Antibody variants against a bacterial cobaltochelatase

The starting design was an antibody Fv directed at a bacterial cobaltochelatase, and it could not be placed on that target with any certainty. All the structures and binding effects described here were computed, and none was measured.

Target: MPFTIISPTPGPTTKELILELILTHPEGITVKSLSDRLNRPVSMINYCLKDLKNSNFIQAKLNPDHKQLIYYPVSSFTGIQYHSSIPLGK

Starting design: VH: EVQLVQSGAEVKKPGASVKVSCKASGYTYTMQIMHWVRQAPGQGLEWIGGIVRLSQVTFYRRKFQGRVTMTADTSTSTVYMELSSLRSEDTAVYYCARFDLDPSSLDYWGQGTLVTVSS VL: DVQVTQSPSSLSASVGDRVTITCRSSESVLDGNGKNYLSWYLHKPGKAPQLLIYEASNRASGVPDRFSGSGSGTDFTLTISSLQPEDFATYYCQQRQPLSLTFGQGTKVEIK

This is the structural model for those sequences.
Amino acid sequence: MPFTIISPTPGPTTKELILELILTHPEGITVKSLSDRLNRPVSMINYCLKDLKNSNFIQAKLNPDHKQLIYYPVSSFTGIQYHSSIPLGK
Amino acid sequence: EVQLVQSGAEVKKPGASVKVSCKASGYTYTMQIMHWVRQAPGQGLEWIGGIVRLSQVTFYRRKFQGRVTMTADTSTSTVYMELSSLRSEDTAVYYCARFDLDPSSLDYWGQGTLVTVSS
Amino acid sequence: DVQVTQSPSSLSASVGDRVTITCRSSESVLDGNGKNYLSWYLHKPGKAPQLLIYEASNRASGVPDRFSGSGSGTDFTLTISSLQPEDFATYYCQQRQPLSLTFGQGTKVEIK
Repeated sequence: MPFTIISPTPGPTTKELILELILTHPEGITVKSLSDRLNRPVSMINYCLKDLKNSNFIQAKLNPDHKQLIYYPVSSFTGIQYHSSIPLGK
Repeated sequence: EVQLVQSGAEVKKPGASVKVSCKASGYTYTMQIMHWVRQAPGQGLEWIGGIVRLSQVTFYRRKFQGRVTMTADTSTSTVYMELSSLRSEDTAVYYCARFDLDPSSLDYWGQGTLVTVSS
Repeated sequence: DVQVTQSPSSLSASVGDRVTITCRSSESVLDGNGKNYLSWYLHKPGKAPQLLIYEASNRASGVPDRFSGSGSGTDFTLTISSLQPEDFATYYCQQRQPLSLTFGQGTKVEIK
């Protein structure tokens, strides 16, 4: 039998926190806002966003002034209804 | 080790509601998406919906929209699924199951909760 | 909705037999990272389902080597190389869309 190490469960990964923030911001969110809110380097944020986008959880659109990408939930979750049932901190 | 412990079996009349709880224990805080899946007698597994525990964002299969409500209490690491307007075909074993984004699978399952709807 | 169809719906087999179950998804489950979001589960009456295979071909922790998964895109196979007494169960494939899941109808593997 292989050796099994029991380790403490870590808190949410950066990818999980990013997805949660995007899901609660249907107006869109930028890399800078994600980096600031999560206190994570932009390089880490971009890595996670690429993975989430390639996994079809999120989409990106260029903002109207063409200077930065804005990230949104994938709008075509067929049969899915988004609800923000309880505010954070309550 | 993560464990998902569900509330006990329930017997209900048609038209009633049932609320099933699912408590995560073992290791504490993580962001998790909790899905609910049921199996009626002689039937396969049927996905009902899920909830992102921290943000409380819910998503339901269209078949259940209007009858199902999922909530989460992060302070007790417990999620709830309430199904209303029960019918005899809602008789099933209801499972909660943890979903991680990687590898996008249901790796831990609750023990199941039998809900019997009988006239 | 994405449809997932398993074949066969049931089969009878003896201990030691090689068993093959197929799963077809109406839409590709291959993502932009080259991962196929297709999982296989084992389910016995009175017990919770158990994850066997994730991402089409990776065995979950503690799953014996006799279980293997293959396939890409829309067509997938679960193989049990030498059926054991504890393997008589119902097997389900499951695909993922972003936050929704679809299970196949199941394949019951019965003792002959």

Numbering runs sequentially along each chain rather than by an antibody scheme. Antibody residues are marked VH or VL, and unmarked residues belong to the target. Each variant was compared with its parent, the best design up to that point.

The first swap, VH I33F in CDR-H1, came out ahead in the prediction and became the parent. The Fv now had a defined pose, with the new ring against Leu19 on a target helix. A larger hydrophobic side chain plausibly covered that leucine better, though the uncertain starting pose allowed no direct comparison.

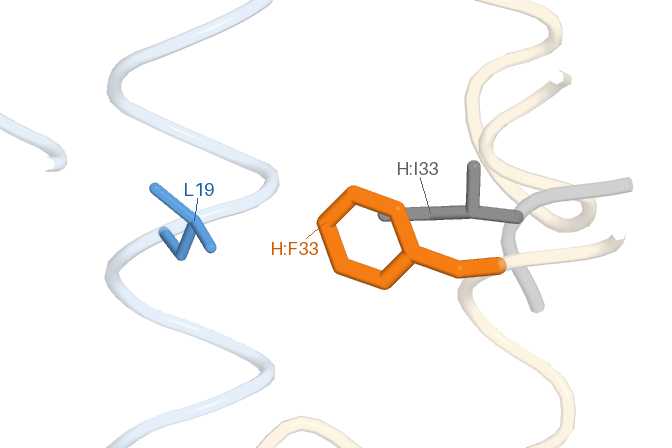
VH I33F beside target Leu19, with the old side chain in gray, the new one in orange and the target residue in blue. Dashes in these pictures mark polar contacts in a single prediction; the text follows the consensus of the predictions, so the two can differ.

VH Q32L/L54N, in CDR-H1 and CDR-H2, brought a large predicted gain, and both swaps were kept. VH Gln32 had lain against Glu16 and hydrogen-bonded to its backbone. Leucine gave up that bond but spanned Pro12, Glu16 and Glu20, while VH Asn54 only grazed Glu20, where its predecessor had rested. The pose shifted, bringing VH Thr30 to Gly11, VH Phe33 to Glu16 and VH Val52 to Glu20. A proline ring and the methylenes of glutamates offer nonpolar surface, so a closer fit along this stretch is a reasonable explanation, but neither swap can be credited alone.

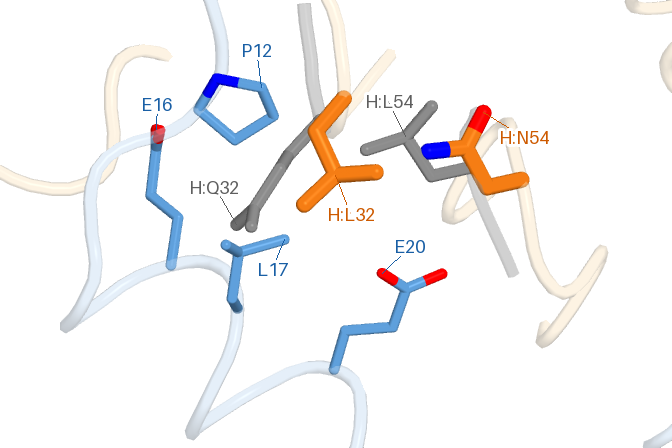
VH Q32L/L54N with target Pro12, Glu16, Leu17 and Glu20.

With VH Q56K/F59K in CDR-H2, predicted affinity fell and the parent stayed. VH Gln56 had brushed Gln81 and His83, and VH Phe59 had brushed Gly79. The first lysine found no lasting partner, while the second bonded to the backbone of Ser76. As the Fv moved, VH Val57 traded Tyr82 for Phe77, and VH Thr58 lost its main-chain hydrogen bond with Gln81. Disturbing that pairing may have cost more than the new bond returned.

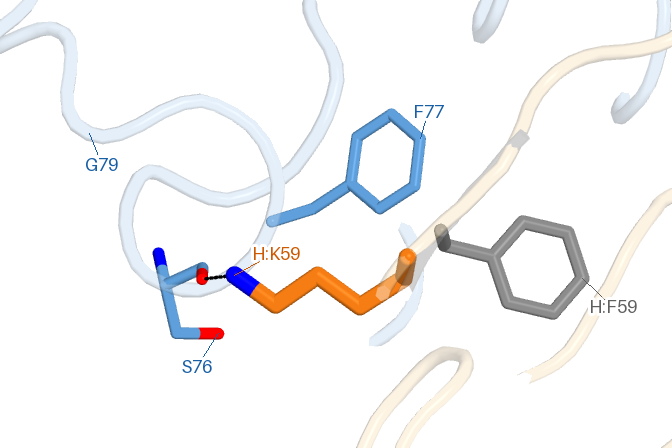
VH F59K with target Ser76, Phe77 and Gly79.

VH S55H/L101F, in CDR-H2 and CDR-H3, was a poorer predicted binder. VH Ser55 had held Glu20 through both its hydroxyl and its backbone, whereas histidine let go and lay against Ile86. VH Leu101 had sat among Lys15, Glu16, Leu19 and Phe57, and phenylalanine kept those neighbors and added Leu52. The CDR-H1 contacts also rearranged. The missing bonds to Glu20 are a likely cost, although the bulkier ring could have contributed.

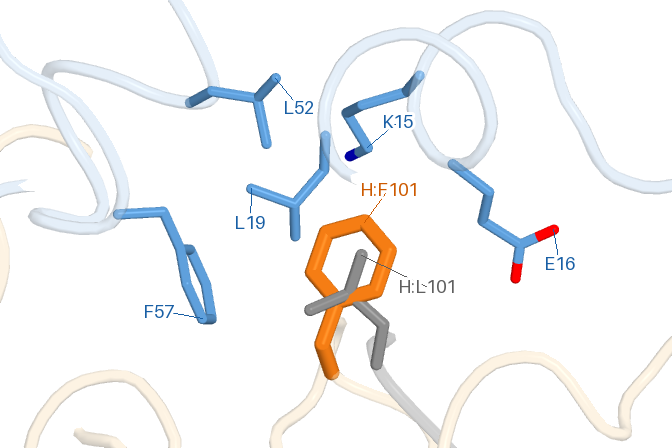
VH L101F with target Lys15, Glu16, Leu19, Leu52 and Phe57.

Combining VH L101A with VL S100L in CDR-L3 produced a large predicted loss. Of the contacts made by VH Leu101, alanine retained only a faint one with Phe57. The new VL leucine reached Ile80, where serine had had no stable partner. That addition apparently could not make up for vacating a largely hydrophobic site.

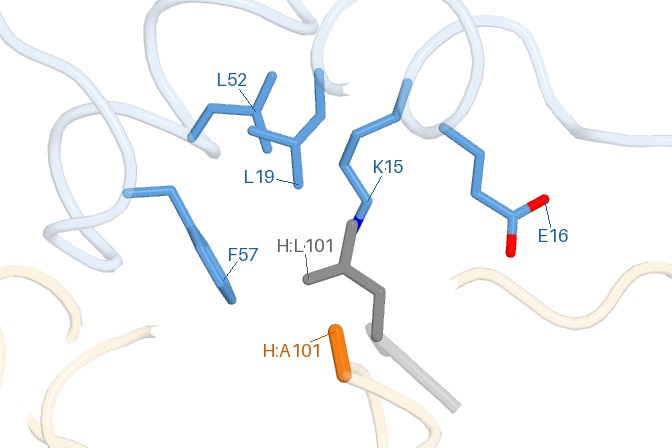
VH L101A with target Lys15, Glu16, Leu19, Leu52 and Phe57.

VL R96Y, a single swap in CDR-L3, came out behind in the prediction. Arginine had done two jobs, lying against Phe57 and donating a hydrogen bond to the backbone of Ser55. Tyrosine preserved only the packing, which suggests that the bond mattered. Some VH contacts went too, including that of VH Leu32 with Pro12.

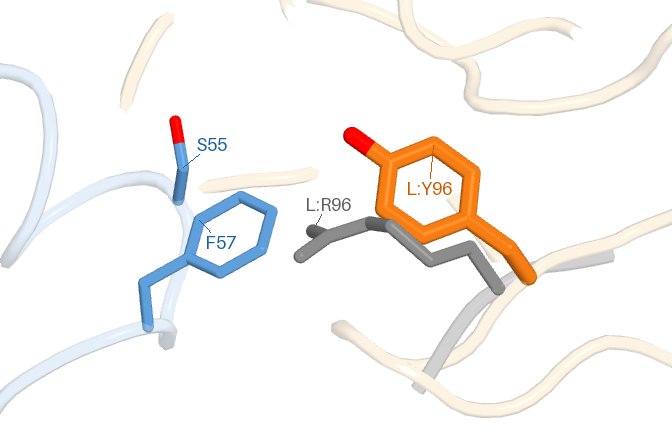
VL R96Y with target Ser55 and Phe57.

For VH L101Y with VL R96I, predicted affinity fell steeply. No reliable pose emerged, so the new contacts could not be read. Both original side chains had met Phe57. Isoleucine cannot supply arginine's hydrogen bond, and tyrosine may have been too large or polar for the leucine's site, but those are inferences from chemistry alone.

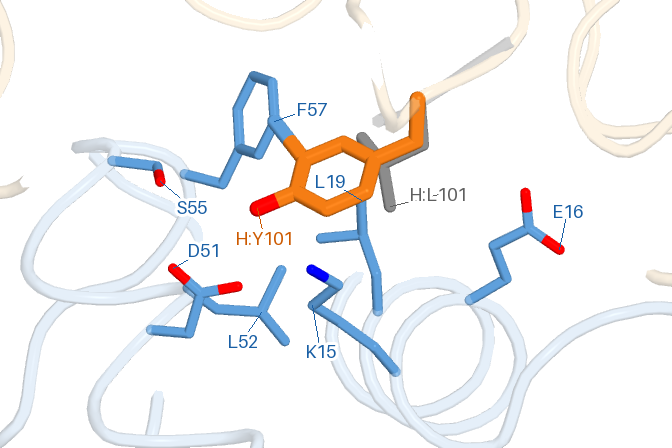
VH L101Y with target residues including Lys15, Leu19, Asp51 and Phe57.

VH V52Y/S104G with VL S100P, spread over CDR-H2, CDR-H3 and CDR-L3, was expected to be a weaker binder. Tyrosine kept the valine's contact with Glu20 and added Leu23, glycine lost a light touch on Phe57, and the VL proline, like the serine before it, made no consistent contact. The pose moved, separating VH Leu32 from Glu20 and VH Phe33 from Glu16 and breaking the main-chain bond between VH Thr58 and Gln81. Either the added bulk or altered loop geometry could have been responsible.

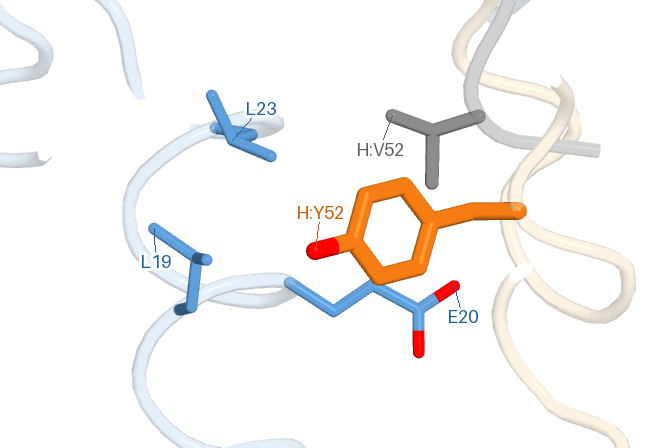
VH V52Y with target Leu19, Glu20 and Leu23.

VH Y29F in CDR-H1 left predicted affinity essentially unchanged and was not carried forward. Either ring rested against Pro10, so the hydroxyl seemed to contribute little.

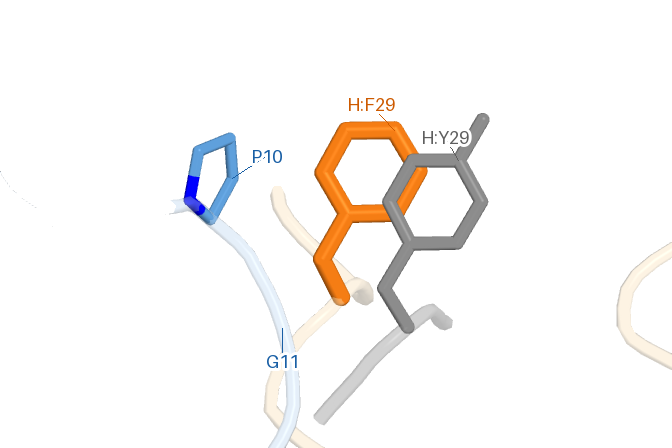
VH Y29F with target Pro10 and Gly11.

VH P103R with VL D31G/S100N was a better predicted binder and became the parent. In CDR-L1, VL Asp31 had contacted Asn54 and hydrogen-bonded to Ser55, while glycine merely skimmed Asn54. VL Asn100 just reached Thr78, and neither residue at VH 103 in CDR-H3 engaged the target steadily. Elsewhere VH Phe99 gained Phe57, but VH Thr30 left Gly11 and VH Thr58 left His83. These contacts do not readily explain the gain. Loop shape or the more positive net charge may have played a part.

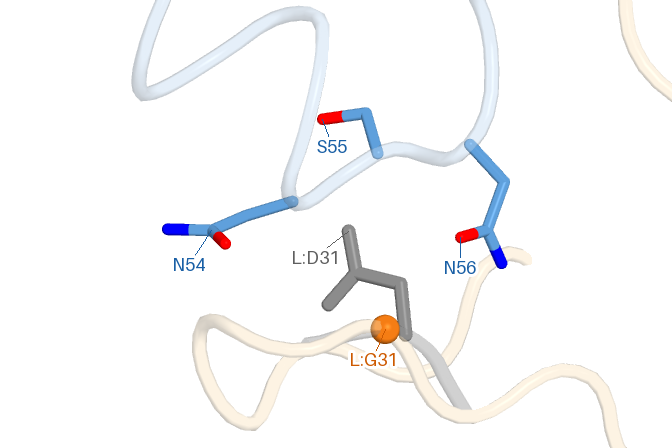
VL D31G with target Asn54, Ser55 and Asn56.

Against this new parent, VH F33L/T58L/L101I gave a predicted loss. VH Leu33 lost the ring's contact with Glu16 and scarcely reached Leu19, and VH Ile101 also dropped Leu19 while keeping its other neighbors. VH Leu58 preserved the main-chain bond to Gln81 and met His83, but lacked the hydroxyl that had bonded to the Gln81 backbone. Uncovering Leu19 at two positions is a plausible cause, though the lost bond cannot be excluded.

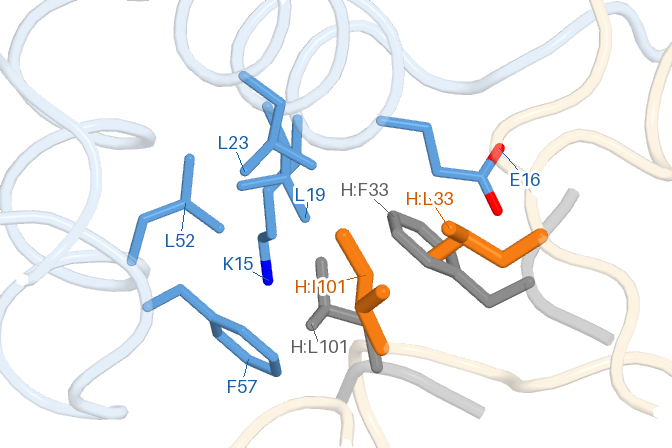
VH F33L/L101I with target residues including Lys15, Glu16, Leu19 and Phe57.

The CDR-H2 pair VH V52H/S55R came out behind in the prediction. Histidine met Glu20 as valine had, and arginine replaced the serine's hydrogen bonds with a salt bridge to Glu20, also reaching Thr24 and Ile86. However, VH Leu32 came off Glu20, and VH Phe33 exchanged Glu16 for Leu23. An exposed salt bridge often yields little, and the larger side chains may have spoiled the fit of CDR-H1.

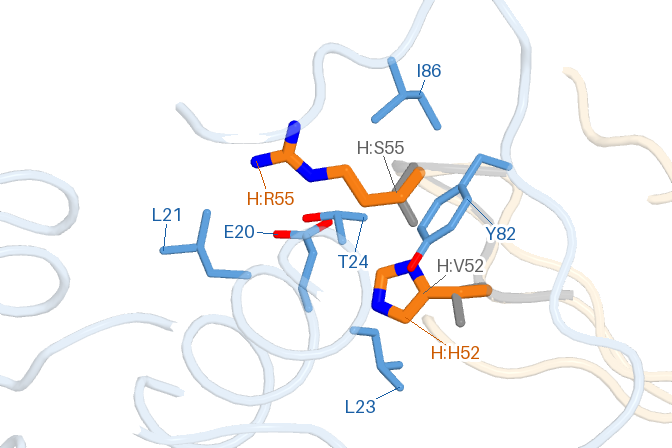
VH V52H/S55R with target residues including Glu20, Leu23, Thr24 and Ile86.

VH Y29V/T30V with VL Y37F came out about level in the prediction, and the parent was retained. VH Val29 gave up the ring's contacts with Pro10 and Gly11, while VH Val30 settled against Pro12, where threonine had only grazed Gly11. In CDR-L1, VL Phe37 stayed against Ser55 without the tyrosine's hydrogen bond. These changes were either minor or offset one another.

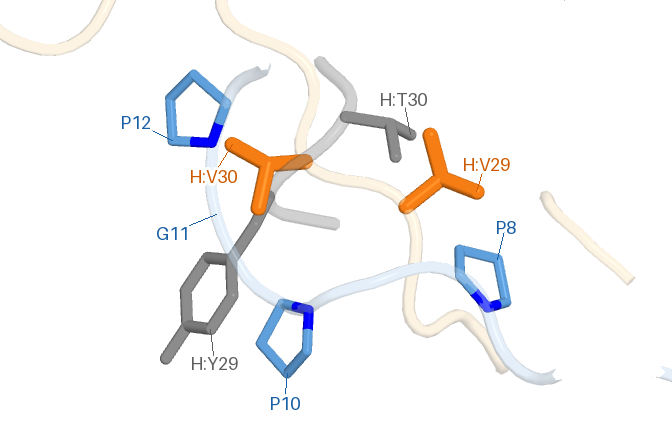
VH Y29V/T30V with target Pro8, Pro10, Gly11 and Pro12, the old binder laid onto the new pose.

VL R96N was expected to be a much weaker binder. The short amide lost the bond to the Ser55 backbone and hardly reached Phe57, and nearby VL Pro98 came away from Val74. New VH contacts with Leu52, Ile80 and His83 did not compensate. Tyrosine here had kept Phe57 and cost less, albeit in an earlier parent, which suggests that both of arginine's jobs counted.

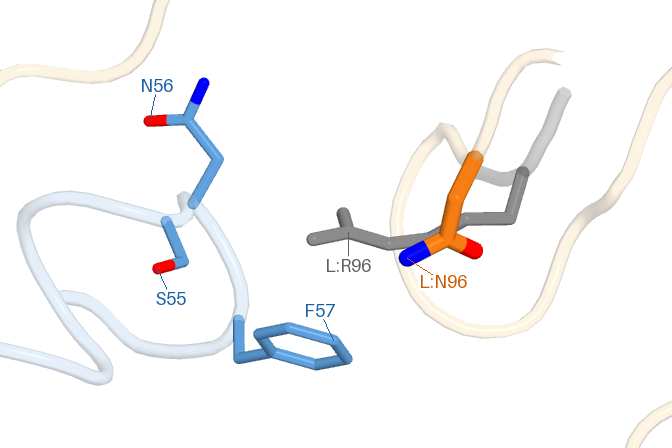
VL R96N with target Ser55, Asn56 and Phe57.

VH L101D with VL Y37D led to a large predicted loss, and the complex no longer had a trustworthy pose. One carboxylate replaced a leucine that had sat by Leu19, Phe57 and the acidic Glu16, and the other replaced the ring against Ser55. Burying charge there would probably be costly, though the swaps were not separated.

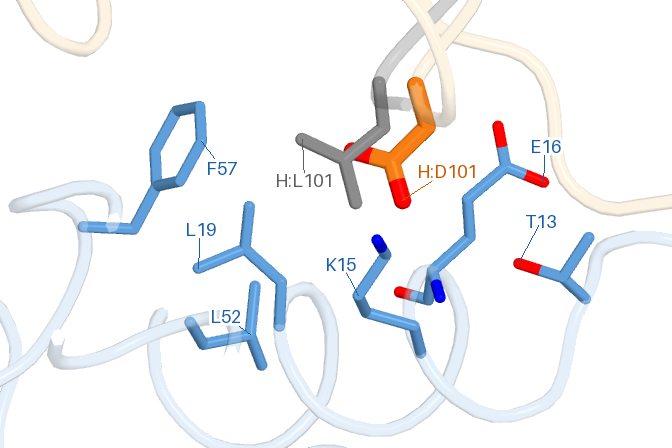
VH L101D laid onto the earlier design's pose, with target residues including Lys15, Glu16, Leu19 and Phe57.

The best design overall carried VH Q32L/I33F/L54N/P103R and VL D31G/S100N. It came out far ahead of the start in the prediction, with a confidently modelled interface.

Final design: VH: EVQLVQSGAEVKKPGASVKVSCKASGYTYTMLFMHWVRQAPGQGLEWIGGIVRNSQVTFYRRKFQGRVTMTADTSTSTVYMELSSLRSEDTAVYYCARFDLDRSSLDYWGQGTLVTVSS VL: DVQVTQSPSSLSASVGDRVTITCRSSESVLGGNGKNYLSWYLHKPGKAPQLLIYEASNRASGVPDRFSGSGSGTDFTLTISSLQPEDFATYYCQQRQPLNLTFGQGTKVEIK

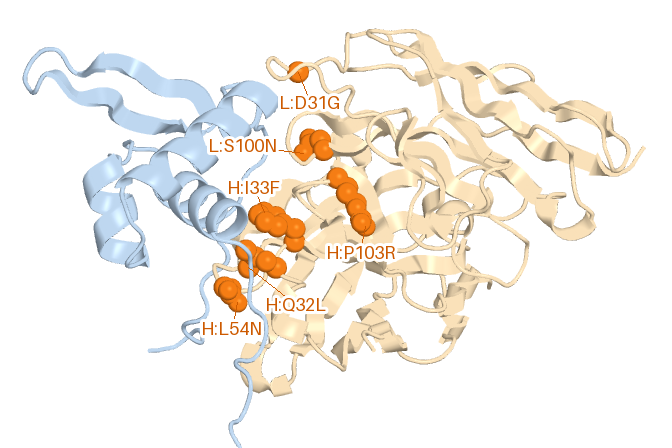
The whole final complex, with the target in pale blue, the binder in pale orange and the side chains that differ from the start as orange spheres.

Taken together, the predictions favor nonpolar cover for the target helix bearing Lys15, Glu16, Leu19 and Glu20, supplied by leucine at VH 32, phenylalanine at VH 33 and leucine at VH 101. Every variant that replaced VH Leu101 fell behind, although each carried other swaps. Beside Glu20 they favor the compact VH Val52 and hydrogen-bonding VH Ser55, with VH Thr58 paired to the backbone of Gln81. At VL 96 they favor arginine, which can lie against Phe57 while bonding to the backbone of Ser55. VH Phe99, VL Pro98 and VL Leu99 also surrounded Phe57, and VH Asp102 formed a salt bridge with Lys15, but these were never varied.

The hydroxyls of VH Tyr29 and, less certainly, VL Tyr37 appear dispensable. The predictions argue against bulky residues at VH 52 and 55, against shrinking, enlarging or charging VH 101, and against trading the central contacts around Leu19 and Phe57 for new ones at the edge.